# Mutating a minibinder against a metalloprotease

The target is a metalloprotease with this sequence: MKLVISGTLLLALVVSAPTKAQQQPVQTGLGECVDFMIYGSSTLTNQVNTAPYTFVYSSSSWIDKDNKVVYVMNYTCSPTNLHGLYGAVGQVSHEMGHAFFDAPVSLAGPRDAFVKRMCTDEGRAVLNNWTARSEILDTSEGTAEIPLIASNASQLQAIILAGGEKLDERVGSSFCDNNTNSLTGENYRTFYGRWYDENVGVQSLYGTEV

The minibinder starts from this sequence: MSDEEFLEEFREEKLKQFLRMIYGDSVNDDNVSEIFEDLVEDEDSDLPEDAKKFLKIFVKILYN

A model of the two together, with the target as the first chain:
Amino acid sequence: MKLVISGTLLLALVVSAPTKAQQQPVQTGLGECVDFMIYGSSTLTNQVNTAPYTFVYSSSSWIDKDNKVVYVMNYTCSPTNLHGLYGAVGQVSHEMGHAFFDAPVSLAGPRDAFVKRMCTDEGRAVLNNWTARSEILDTSEGTAEIPLIASNASQLQAIILAGGEKLDERVGSSFCDNNTNSLTGENYRTFYGRWYDENVGVQSLYGTEV
Amino acid sequence: MSDEEFLEEFREEKLKQFLRMIYGDSVNDDNVSEIFEDLVEDEDSDLPEDAKKFLKIFVKILYN
Repeated sequence: MKLVISGTLLLALVVSAPTKAQQQPVQTGLGECVDFMIYGSSTLTNQVNTAPYTFVYSSSSWIDKDNKVVYVMNYTCSPTNLHGLYGAVGQVSHEMGHAFFDAPVSLAGPRDAFVKRMCTDEGRAVLNNWTARSEILDTSEGTAEIPLIASNASQLQAIILAGGEKLDERVGSSFCDNNTNSLTGENYRTFYGRWYDENVGVQSLYGTEV
Repeated sequence: MSDEEFLEEFREEKLKQFLRMIYGDSVNDDNVSEIFEDLVEDEDSDLPEDAKKFLKIFVKILYN
């Protein structure tokens, strides 16, 4: 198998890095309003363009990492529904945090350690939501305030602005204590504890079959 | 195509898409600039307040 390529021509085509202002178009499939707002965040633009995920509207917001689908709560682009738009973008940025920054799922060790790890992943998702919010706030000159997708957004913001050690753990702990999973209505800490209980037994059964 | 030319074409396409959300298919390549200039300069616009805010955000993100 032989590939013959002119080295001079290839070098000329590779040369230009885009300027800081240049971004790639956004095409999530969630509609032009959502895509337009995402374009205001270079981080989120890169995430949605490089992640192997499809995006669809649903009755709840979550990420299916097995099938590579991000679910966003139903929103229809309308000149009279900026709140819905901001919420949709916040949800995308939160779930992209899971897509890029979740640790591998591990049932090793005690229940409380598992819950802490899963809640730390939620903290990383909140931090990704915060990054997209901050970038869009900057590029919109203070006009577009993307929310943190959380019941206790003000508390989370205070933790983030304080900074310091283990920020992902501290944000995640606050998120899990104060928010409920929209699919089940459970507090996130309860939800992840039940996940451990249901799955540690299943792994044990698979490990004994020969 | 230069980076500046690409950015200008991208901005014009997004402006047209936005104005079509408000005014429908009456927006075309021949009138998009005039409609946009009228909206930016019109203190008496009948647009809902969220649509006016939408326009401000759109302009700030695409042109800054």

All structures and binding effects described here come from computation, not measurement.

Trial 1. D50Q replaces an aspartate in the binder's third helix that rests against target T80 and L82. In the prediction, the variant seems to bind about as strongly as the parent sequence, meaning the best design so far, which stays unchanged. Q50 touches target P79 instead, binder I61 reaches target M37, and binder A51 loses its backbone hydrogen bond to P79. The gains and losses may roughly cancel.

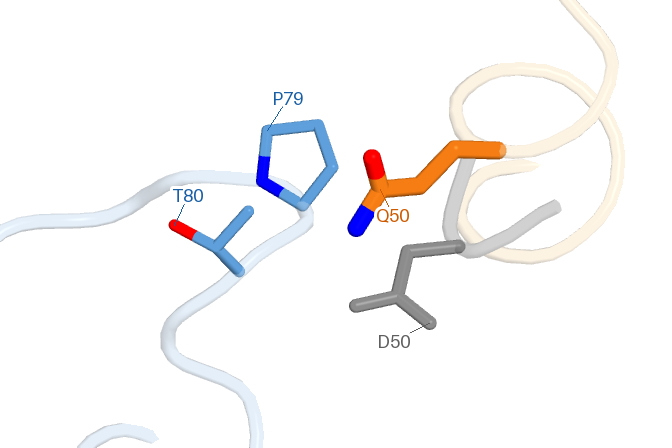
D50Q near target P79 and T80, with the old binder overlaid on the new pose, the old side chain gray, the new one orange and target residues blue. Here and below, any dashes link polar atoms that lie close in one sampled model; the discussion ignores those that don't recur across predictions.

Trial 2. F54I changes a third-helix phenylalanine nestled among target C33, F36, P79, L82 and L85. Placed in the parent sequence, it shifts predicted binding unfavorably and is dropped. The variant has no reliable placement on the target. Isoleucine is hydrophobic too, but probably cannot fill the space the flat ring occupies.

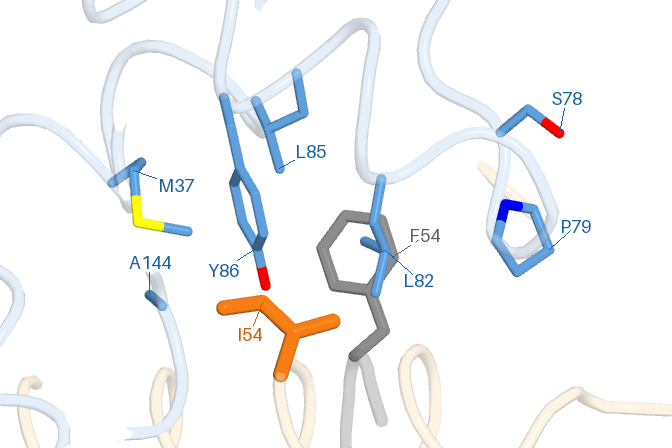
F54I among target M37, P79, L82, L85 and Y86.

Trial 3. E12K alters a first-helix residue with no lasting target contact, while F54K replaces the ring between target F36 and L82. Together they make predicted binding weaker, and neither is kept. The binding geometry is uncertain. Burying lysine's charge among nonpolar residues is a likely cost, though the two effects cannot be separated.

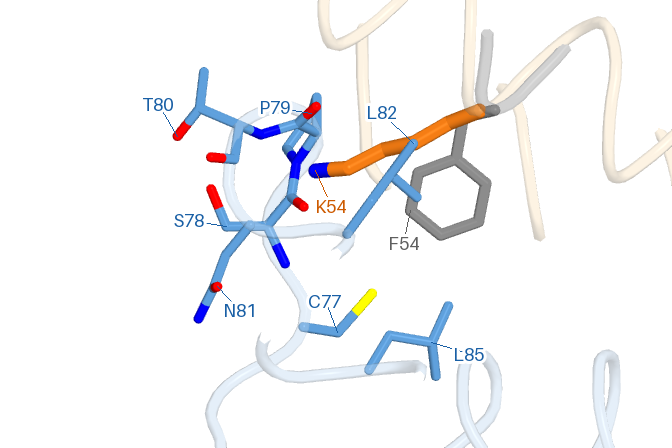
F54K overlaid on the earlier pose, near target P79, L82 and L85.

Trial 4. I57F enlarges a third-helix residue that touches target M37, Y86, T143 and A144. As modelled, the variant appears to bind less strongly than the parent sequence, so I57 stays. No dependable pose emerges. The rigid ring may be too bulky for a space that accommodates isoleucine.

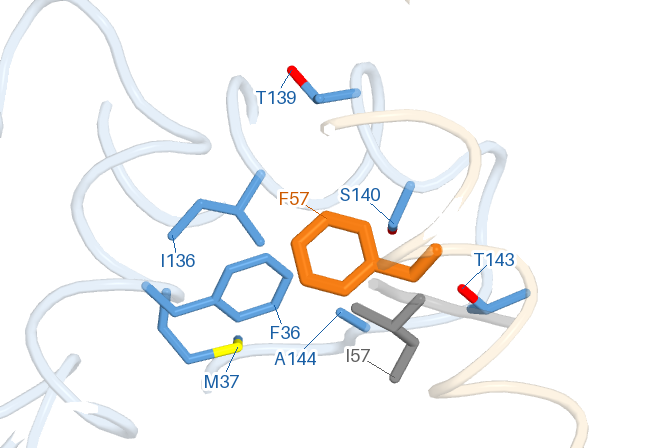
I57F beside target F36, M37, S140, T143 and A144.

Trial 5. P48K replaces a binder loop proline lying against target T80, and F54Y adds a hydroxyl to the ring beside target C33 and L85. In the parent sequence, the pair moves computed binding in an unfavorable direction and is set aside. The new contacts are unresolved. A looser loop, a buried polar group or both could be responsible.

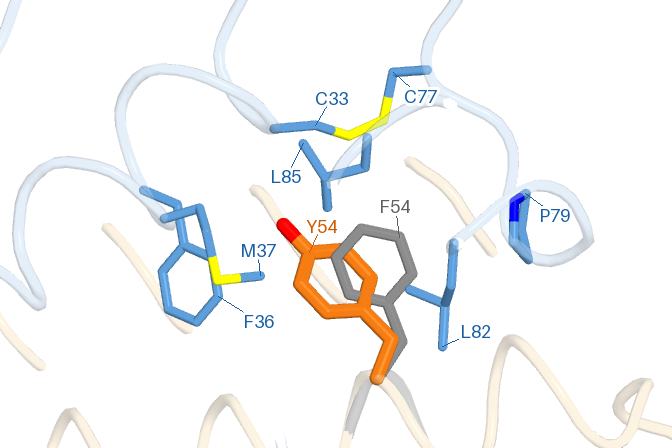
F54Y overlaid on the earlier pose, among target C33, F36, M37 and L85.

Trial 6. A51F puts a ring on a third-helix residue whose backbone hydrogen-bonds to that of target P79. It makes predicted binding little different, and alanine stays. The binder shifts, and F51 meets target P79 and L82 while binder D50 and K53 lose touch with L82. The ring seems to trade one set of contacts for another.

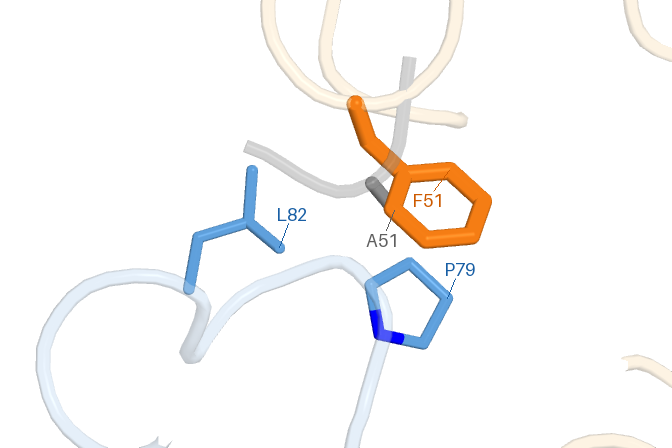
A51F with target P79 and L82, the old binder overlaid on the new pose.

Trial 7. D50V swaps the aspartate next to target T80 and L82 for a branched, nonpolar residue. The variant is predicted to bind less strongly than the parent sequence and is discarded. Its position on the target is unclear. Since glutamine is tolerated here, losing the charge is a less likely cause than losing polarity, or valine's poor fit to helices.

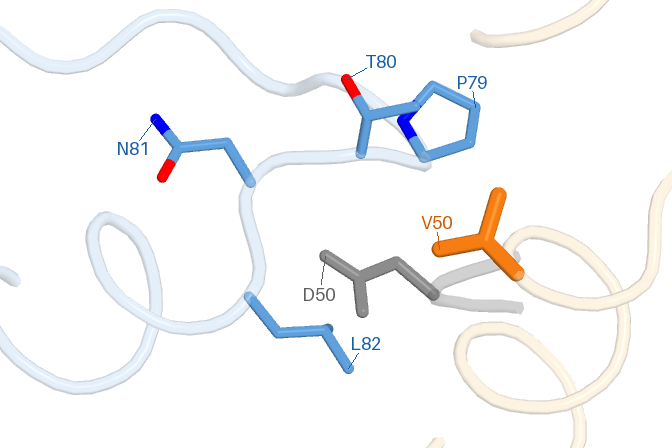
D50V overlaid on the earlier pose, near target P79, T80, N81 and L82.

Trial 8. L62F changes a leucine near the end of the third helix that leans on target F36. Introduced into the parent sequence, it gives a large favorable shift in predicted binding and is carried forward. F62 retains F36 and reaches target Y39, suggesting that a broad ring suits this aromatic patch. Nearby, binder K60 exchanges a hydrogen bond to target T143 for a salt bridge with target E141.

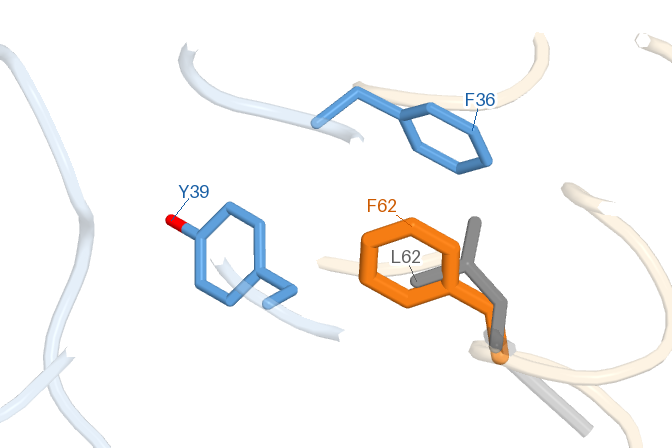
L62F beside target F36 and Y39.

Trial 9. F54H alters the ring now surrounded by target C33, F36, M37, P79, L82 and L85. It makes computed binding far weaker, so F54 remains. No trustworthy pose is found. Histidine is flat, but probably too small and polar for this greasy pocket.

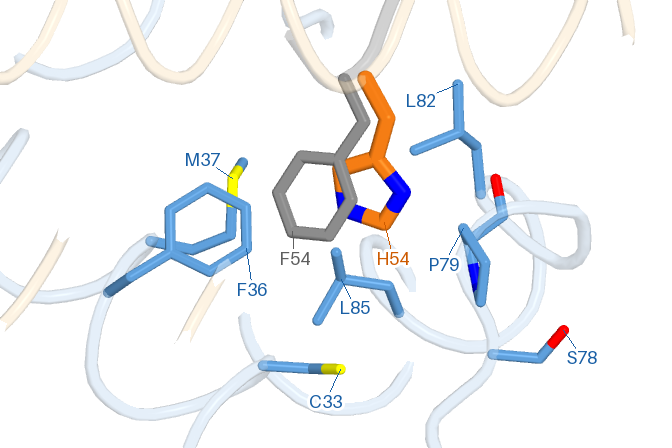
F54H among target C33, F36, M37, P79, L82 and L85.

Trial 10. Q17E changes a first-helix glutamine touching target E32, and F54K puts lysine in the pocket beside target F36. The prediction suggests that this variant binds far less strongly than the parent sequence, and both mutations are dropped. Its contacts cannot be assigned reliably. Repulsion from E32 and a buried positive charge are both plausible costs.

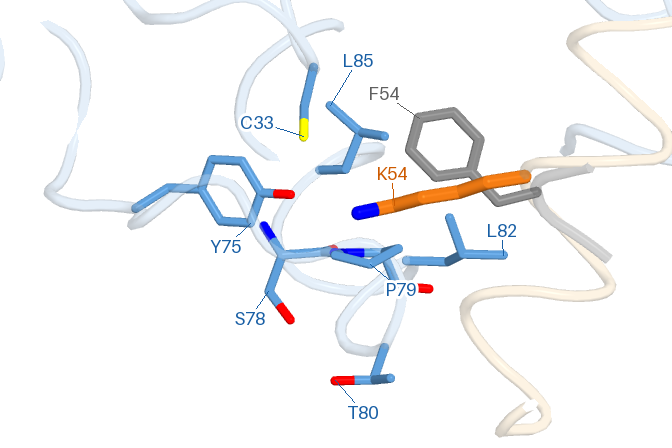
F54K overlaid on the earlier pose, near target C33, P79, L82 and L85.

Trial 11. M21L replaces a first-helix methionine in contact with target C33 and P79. Added to the parent sequence, it shifts modelled binding very favorably and is kept. The binder repositions, with L21 against target C33, F36 and C77, and binder L7 reaching target P18. The less flexible leucine may fit this nonpolar surface more snugly.

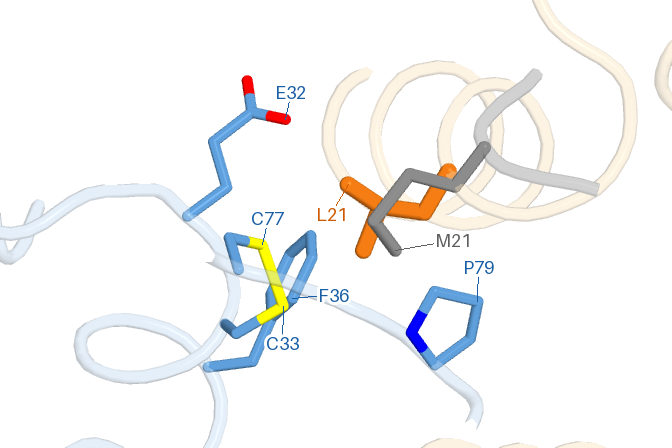
M21L near target C33, F36, C77 and P79.

Trial 12. Q17Y puts tyrosine in place of the glutamine beside target E32. It leaves predicted binding about the same and is not adopted. Y17 still touches E32, but the pose moves, and binder K14 leaves target F36 and Y39 to form a salt bridge with E32. This looks like an even exchange.

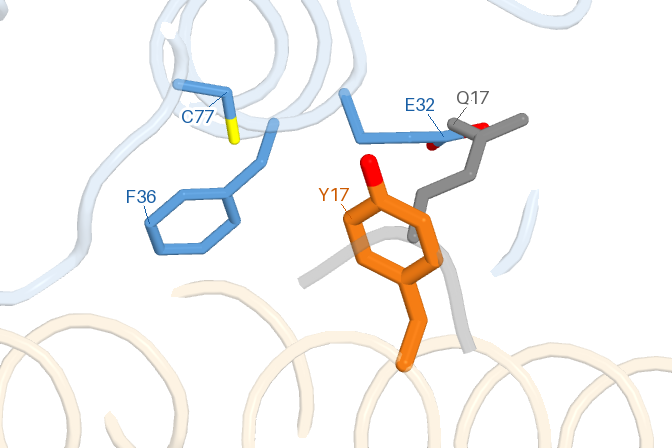
Q17Y with target E32, F36 and C77.

Trial 13. L15T changes a first-helix residue with no consistent target contact. K60M replaces a third-helix lysine that, in the current pose, touches target S140 and E141 and hydrogen-bonds to target T143. The variant is expected to bind more strongly than the parent sequence, and both mutations go forward. M60 keeps S140 and E141 without the hydrogen bond, T15 gains no stable contact, and binder I61 reaches target T139. Methionine may be easier to shield from water than lysine, but neither mutation is tested alone.

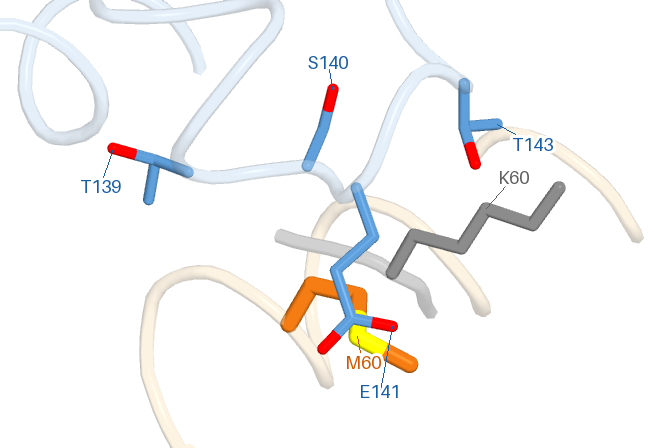
K60M beside target T139, S140, E141 and T143.

Trial 14. Q17W brings the largest side chain to the position against target E32. Placed in the parent sequence, it shifts predicted binding unfavorably, so glutamine stays. W17 touches target E32, C33 and F36, but the binder moves and its K14 and F18 both lose F36. Tryptophan may win its contacts by displacing useful neighbors.

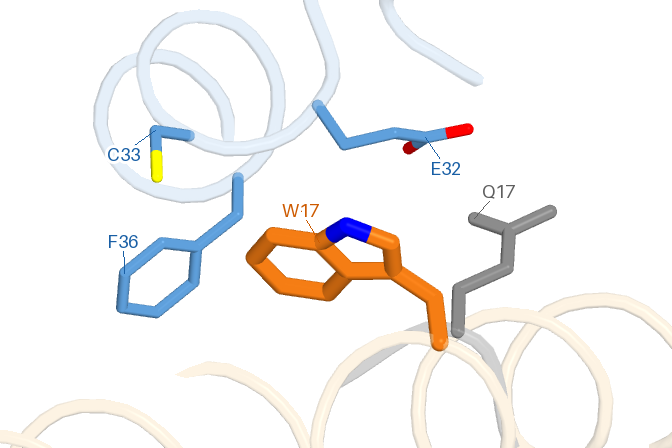
Q17W with target E32, C33 and F36.

Trial 15. R11Q alters a first-helix arginine lacking a steady target partner, and Q17F replaces the glutamine touching target E32. The pair makes modelled binding much weaker and is rejected. Q11 also finds no partner, while F17 meets target E32 and C33 in a shifted pose where binder L21 loses C33. That loss may matter, although R11Q could contribute. Binder K14 rearranges as it does with the tolerated Q17Y, so that alone cannot explain the drop.

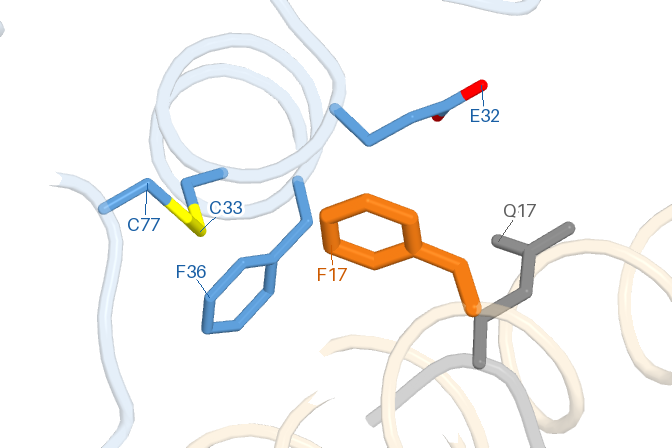
Q17F near target E32, C33, F36 and C77.

Trial 16. S33E changes a residue in the binder's second helix with no persistent target contact, and F54Y modifies the ring enclosed by target C33, F36, M37, P79, L82 and L85. As computed, the variant seems to bind less strongly than the parent sequence, which is retained. Binder E33 gains no stable contact. Y54 keeps the pocket contacts and hydrogen-bonds to the backbone of target C33, but binder L21 loses target C77 and binder I61 loses target T139. The bond may not repay the cost of accommodating the hydroxyl, though S33E's share is unknown.

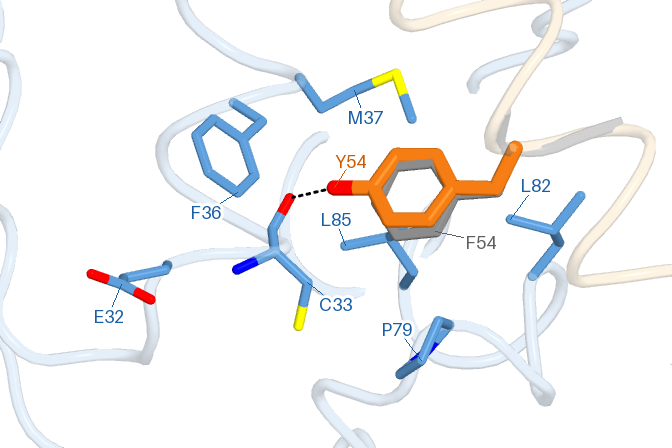
F54Y among target C33, F36, M37, P79, L82 and L85.

The best design comes from trial 13, carries L15T, M21L, K60M and L62F, and is predicted to bind far more strongly than the start. Its sequence is: MSDEEFLEEFREEKTKQFLRLIYGDSVNDDNVSEIFEDLVEDEDSDLPEDAKKFLKIFVMIFYN

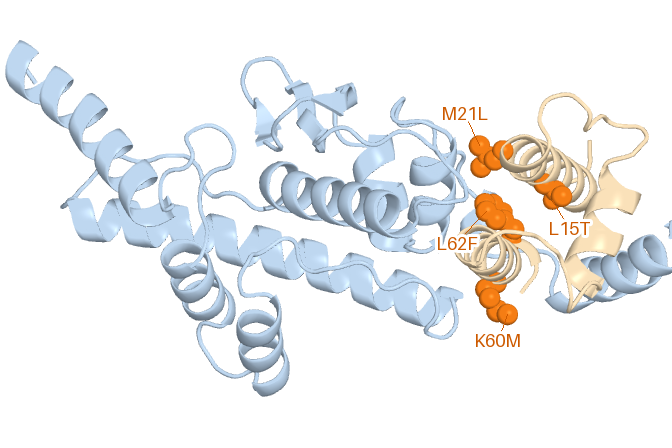
The final complex, with the target pale blue, the binder pale orange and side chains that differ from the start as orange spheres.

The predictions favor a binder whose first and third helices cover the nonpolar surface around target F36. Binder position 54 does best as phenylalanine, in the pocket bounded by target C33, M37, P79, L82 and L85. Position 57 prefers isoleucine to phenylalanine. The clearest gains come from leucine at 21, against target C33, F36 and C77, and phenylalanine at 62, against target F36 and Y39. Methionine at 60 is supported only together with threonine at 15.

At the edges, the predictions favor a polar residue at binder position 50 and glutamine or tyrosine at 17. They argue against valine at 50, tryptophan at 17, and smaller or more polar side chains at 54. Phenylalanine and glutamate at 17 are also suspect, though seen only alongside other mutations. Extra bulk appears to offer little when it costs neighboring residues their contacts.